# Mutating a nanobody against 2-C-methyl-D-erythritol 4-phosphate cytidylyltransferase

The target is bacterial 2-C-methyl-D-erythritol 4-phosphate cytidylyltransferase: MKITDKFWAIVPAAGTGSRMQADCPKQYLELNNKPVLIHTLERLGTCPGITGVGLGISADDARWPALEFEADWLPCVCDGGAERAETVSNILDEMADIIADRDWVLVHDAARPCVTHAEVISLMQQASRTDGGLLGRPLTDTIKFADDAGNVQRTVPREGLWRAQTPQMFRYAELRSALQKANEAGNSVTDEASAMEQAGIHPLMVEGRPENIKITLPGDIELAEIFMQKQEQQ

Starting nanobody, numbered sequentially rather than by an antibody scheme: QVQLQESGGGLVQAGGSLRLSCAASGNISSIRSMGWYRQAPGKEREFVAAIMRSGFAVYADSVKGRFTISRDNAKNTVYLQMNSLKPEDTAVYYCASRRGKYWGQGTQVTVSS

Computed backbone of the complex, before any changes:
């Protein structure tokens, strides 16, 4: 065997967090007296099997330098773009000489600090046998389709439907190509998996934990604190 | 435009050491990382090592523990310290940046038994 494929994590963090209705981007809100972003980076950077972590931040980000955060597993902090996909592409470009074409890239939301090592390892083990995969959860609520006026039209069968989480894991070369093609076609991309689907790759759903929430609303910080406290007791 | 210039190649006996240098000039602001590749006669060019501005380095398995890559950001120069050289390390060594968008001319390393 000439080269063992490596696993890398990247974190797009150039967003403003407008849904939180705060002056502070959501990844910089404090969780147990530490920025959400730092929790997220540490979860990934200390995960067995992750070679290194790349971070993409806003070009105007004054908060990151003020943290003076450094870690041996964080070789890359670069400028992101206006959209998530551009930020991901910028990180991939910055790391292009150290990530091999066959290496795996895990793209993870900056606002998901509660992901566990067990989930990440499970994803790496299962999805590395495929063309890629992502964490997610089967839908448990009844799903309604409503018209423009807000009236329920029907109940949607939920069998086979999942909530997508992150990390989302793909080979470096395939992910980079899929994002470039989506951009050239002018296609909207909501996550990395959707770009891969447009390129004809159908990723494996790997079941994650319910605690792997994305902090999007004001109350999510308190919920994340509870989850992290429980994780620390184990 | 970026120019990459290698130096330090030569003939060395097995077990010996060499230090390669690669100086970058031109539009150096476009350089993010730099690396070394090598090509032996009749073989494809293969990755050897790369280093980011931060000093974070990666190595091919075949050279890990024997080669050390380093960089001097002030001089825009990358070094490859090659120790415990083997005949199979014989190749033309190329400095590269941006996944080979920019290549140096190459420097010959020959390891005799």

Every structure and outcome here is a computed prediction, not a laboratory measurement.

1. What is the binding outcome of Met34→Arg in the binder's CDR1 with Phe56→Ile in CDR2? A large predicted reduction. Met34 only grazes target Asp97, whereas Phe56 rests against target Trp8, Pro75 and Ile98. The mutant cannot be placed reliably on the target. Losing the ring from that hydrophobic patch is a plausible cause, though either mutation could contribute.

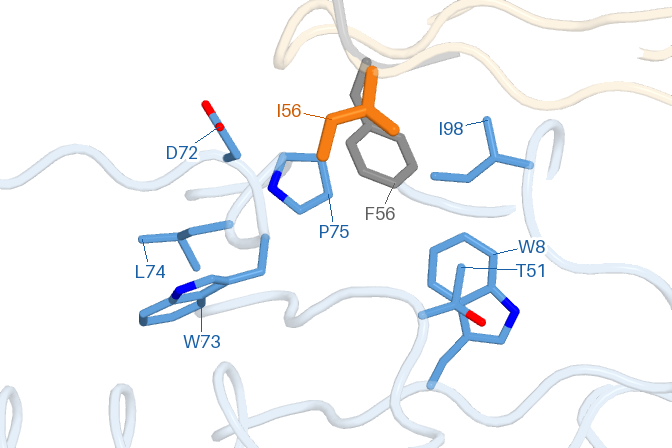
Phe56→Ile is overlaid on the earlier pose near target Trp8, Pro75 and Ile98, with the old side chain gray, the new one orange and target residues blue. Only one of the repeated predictions is pictured each time, with dashes for its possible hydrogen bonds; the text follows the consensus of the predictions, so the two can differ.

2. Does Ser33→Glu in CDR1 with Ser54→Asp in CDR2 favour binding or disfavour it? The pair is predicted to disfavour it strongly. Ser33 hydrogen-bonds to target Asp97, and Ser54 to the backbone of target Pro75. No dependable complex emerges, perhaps because the added negative charge faces an already acidic helix.

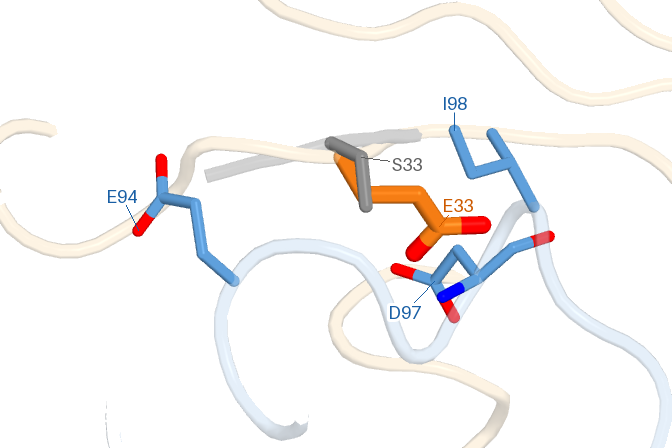
Ser33→Glu is overlaid on the earlier pose beside target Glu94, Asp97 and Ile98.

3. If you try Arg32→Ser in CDR1, what outcome do you anticipate? A predicted improvement, making this mutant the running best. Arginine's salt bridge with target Glu94 gives way to hydrogen bonds with that residue's side chain and backbone, while binder Met52 loses contact with target Pro75. The short serine may fit more closely against the helix.

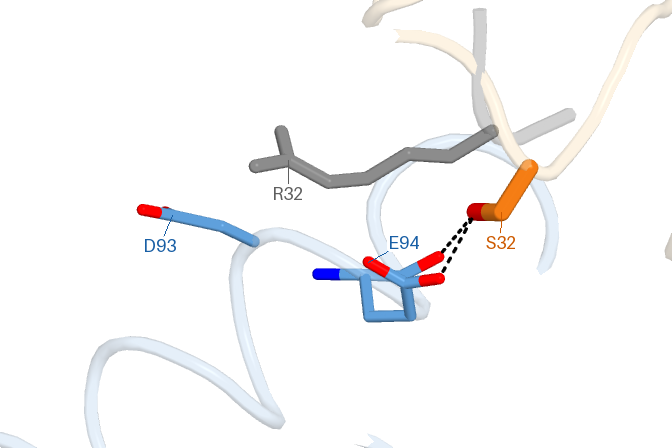
Arg32→Ser is shown with target Asp93 and Glu94.

4. Rank Met52→Thr in CDR2 against the running best: which binds more strongly? The running best, by a wide predicted margin. Met52 lies against target Glu94 and Ile98, and the threonine mutant has no convincing placement. A short, branched, polar side chain probably cannot fill the space that methionine reaches.

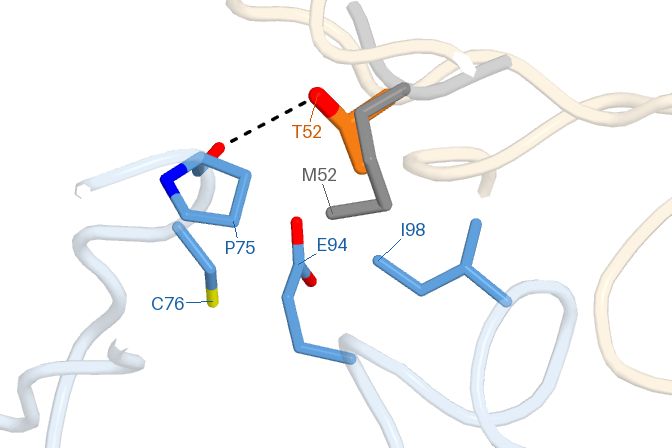
Met52→Thr is shown with target Pro75, Cys76, Glu94 and Ile98.

5. What is the binding outcome of Ser33→Asp, Met52→His and Phe56→Ser together? A steep predicted reduction, with no trustworthy pose. Aspartate replaces a hydrogen-bond partner of target Asp97 with a like charge, while the other mutations remove hydrophobic side chains from around target Ile98. Any of these could be responsible.

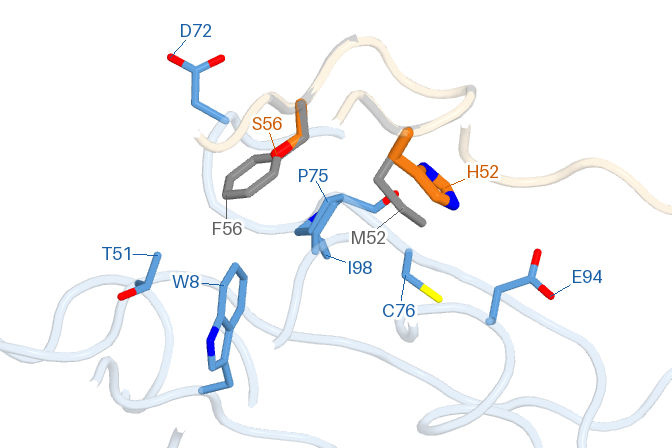
Met52→His and Phe56→Ser are overlaid on the earlier pose near target Trp8, Pro75, Glu94 and Ile98.

6. Does Ser32→Arg with Phe56→Ile favour binding or disfavour it? It heavily disfavours modelled binding, leaving the new contacts uncertain. The binder gives up both the serine bonded to target Glu94 and the ring covering target Trp8, Thr51, Pro75 and Ile98. Since the starting design docks with Arg32, suspicion falls more on the isoleucine.

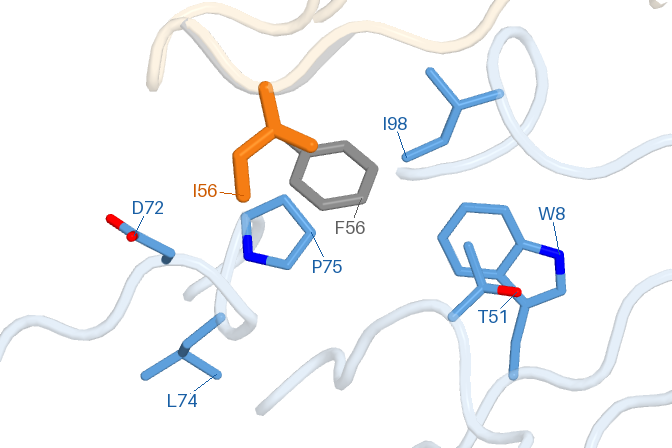
Phe56→Ile is overlaid on the earlier pose among target Trp8, Thr51, Pro75 and Ile98.

7. If you combine Ser54→Asp with Arg98→Leu and Arg99→Tyr in CDR3, what do you anticipate? A sharp predicted decline, without a reliable pose. Both arginines hydrogen-bond through their backbones to target Asp97. Arg99 also bonds to the backbone of target Ala96 and Ile99 and forms a salt bridge with target Asp101. Tyrosine cannot supply that charge, although the other mutations may also hurt.

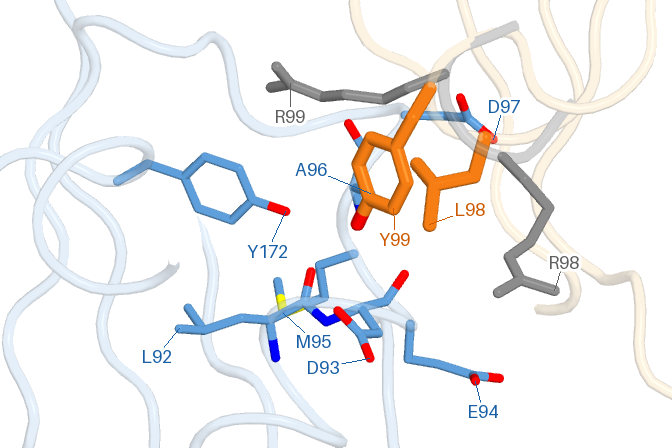
Arg99→Tyr and Arg98→Leu are overlaid on the earlier pose near target Ala96, Asp97 and Tyr172.

8. Rank Ser54→Lys against the running best: which binds more strongly? Neither; they are predicted to be about equal, so Ser54 stays. Lysine gives up the hydrogen bond to target Pro75 and merely brushes target Glu70, Leu74, Pro75 and Val77. That bond appears dispensable, though shifts elsewhere, including a new contact between binder Arg99 and target Ala100, may compensate.

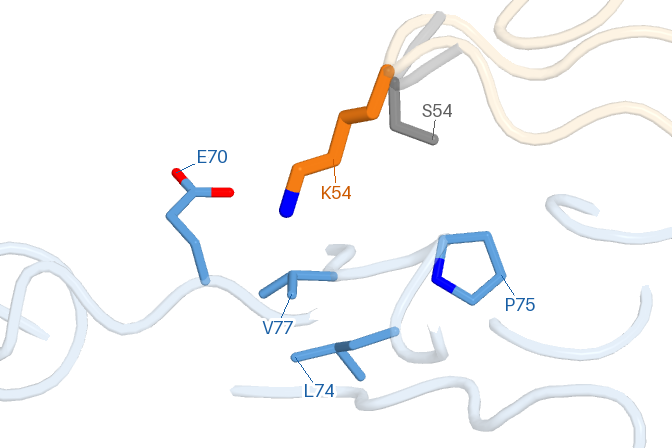
Ser54→Lys is shown with target Glu70, Leu74, Pro75 and Val77.

9. What is the binding outcome of Ser97→Arg with Arg99→Lys in CDR3? A predicted improvement, and both mutations enter the running best. Binder position 97 scarcely meets target Asp97 before or after. Lys99 keeps arginine's hydrogen bonds and salt bridge and now also nestles against target Asp101, while binder Lys64 no longer sits near the like charge of target Lys6. Either change could help, but neither mutation is tested alone.

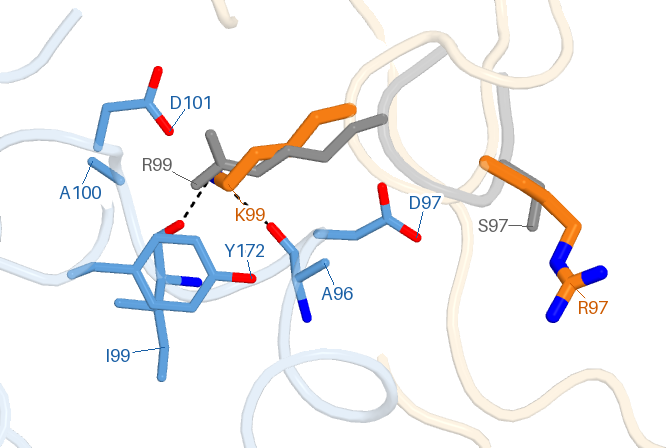
Arg99→Lys and Ser97→Arg are shown with target Ala96, Asp97, Asp101 and Tyr172.

10. Does combining Ser33→Gly, Arg97→Ser and Arg98→Lys favour binding or disfavour it? It greatly favours predicted binding, and this mutant becomes the running best. Gly33 loses serine's hydrogen bond to target Asp97, and binder position 97 remains peripheral. Lys98 keeps the backbone bond to target Asp97 but drops arginine's contact with target Asp93. These contacts do not explain the gain, and no single mutation can be credited.

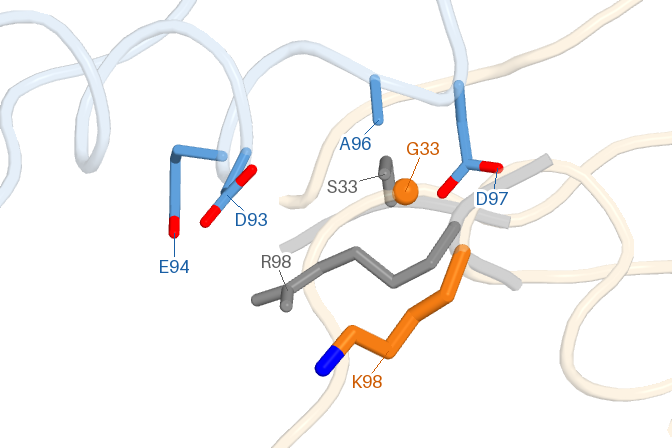
Arg98→Lys and Ser33→Gly are shown with target Asp93, Glu94, Ala96 and Asp97.

11. If you try Ala50→Glu in CDR2, what outcome do you anticipate? A severe computed decline. Alanine's methyl group sits against target Asp97, and with glutamate the binder finds no dependable pose. A larger, negative side chain probably both crowds and repels the aspartate.

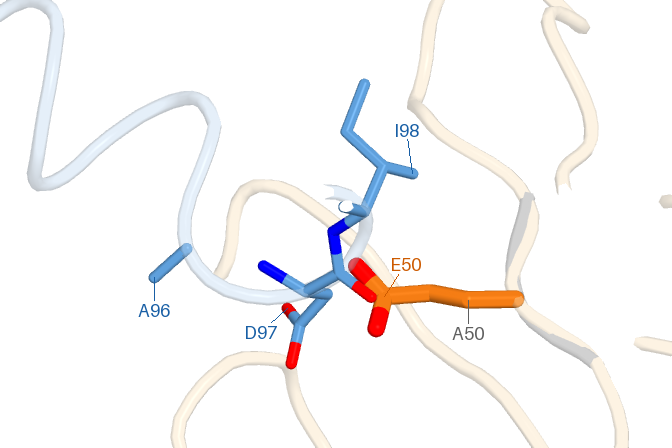
Ala50→Glu is overlaid on the earlier pose beside target Ala96, Asp97 and Ile98.

12. Rank the mutant carrying Gly33→Lys, Phe56→Ser and Lys99→Met against the running best: which binds more strongly? The running best is predicted to be far stronger, and the mutant's placement is uncertain. Methionine cannot form the salt bridge with target Asp101, serine cannot replace the ring against target Trp8, and lysine may crowd target Asp97. Their separate costs are unknown.

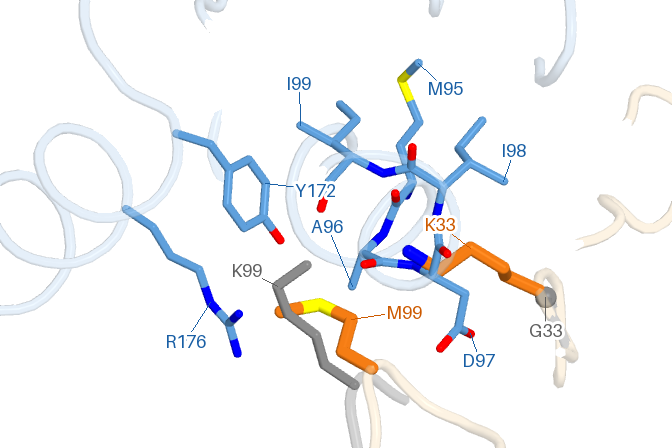
Lys99→Met and Gly33→Lys are overlaid on the earlier pose near target Ala96, Asp97, Ile99 and Tyr172.

13. What is the binding outcome of Gly33→Ser, Ser54→Tyr and Lys99→Ser? A large predicted reduction, with no reliable complex. Earlier designs dock with Ser33, and position 54 accepts lysine, so a likely culprit is Ser99, which lacks the length and charge to pair with target Asp101. The bulky tyrosine could still contribute.

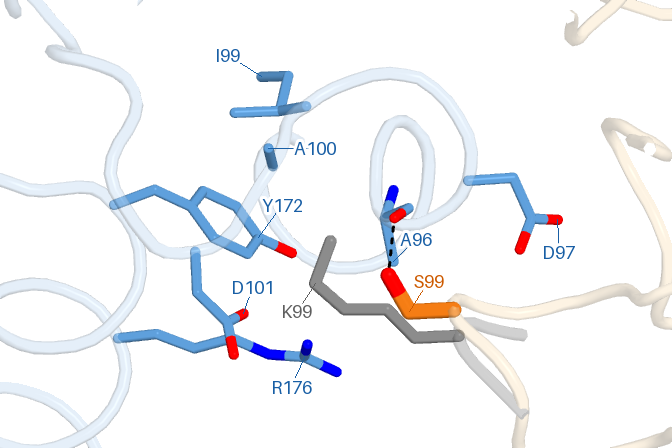
Lys99→Ser is shown with target Ala96, Ile99, Asp101 and Tyr172.

14. Does Phe56→Ile alone favour binding or disfavour it? It is predicted to disfavour it strongly. Phenylalanine spans target Trp8, Thr51, Pro75 and Ile98, whereas isoleucine retains only Pro75. Hydrophobicity alone thus seems insufficient: this patch appears to need a broad, flat ring.

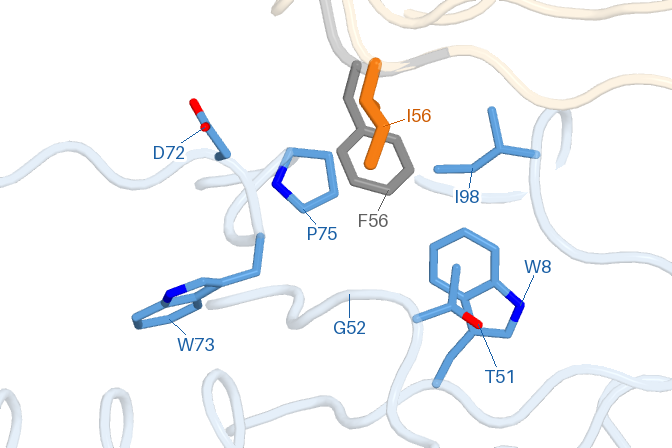
Phe56→Ile is shown with target Trp8, Thr51, Pro75 and Ile98.

The overall best is mutant 10, which carries Arg32→Ser, Ser33→Gly, Arg98→Lys and Arg99→Lys. Its interface is confidently modelled, and its predicted binding is far better than the starting design's.

Final sequence: QVQLQESGGGLVQAGGSLRLSCAASGNISSISGMGWYRQAPGKEREFVAAIMRSGFAVYADSVKGRFTISRDNAKNTVYLQMNSLKPEDTAVYYCASKKGKYWGQGTQVTVSS

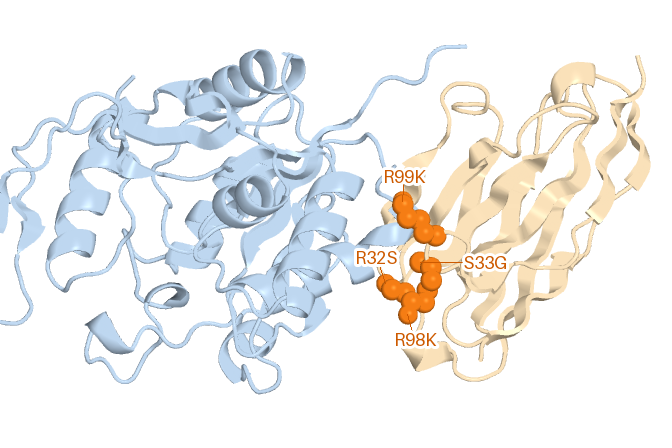
The final complex shows the target in pale blue and the binder in pale orange, with side chains that differ from the start as orange spheres.

The predictions favour a binder whose CDR2 covers the hydrophobic patch around target Trp8, Pro75 and Ile98, using an aromatic Phe56 and a long, flexible Met52, with Val58 alongside. In CDR3 they favour a positive side chain at position 99, which pairs with target Asp101 and hydrogen-bonds to the backbone of target Ala96 and Ile99. Facing target Glu94 and Asp97, they favour small, neutral binder residues: Ser32, Gly33 and Ala50. Support for Gly33, Lys98 and Lys99 comes only from combined mutations.

Binder position 54 accepts serine or lysine. The predictions argue against shrinking the side chains at 52 or 56 and against an acid at 50. Less directly, they also discourage acids at 33 or 54 and removal of the positive charge at 99.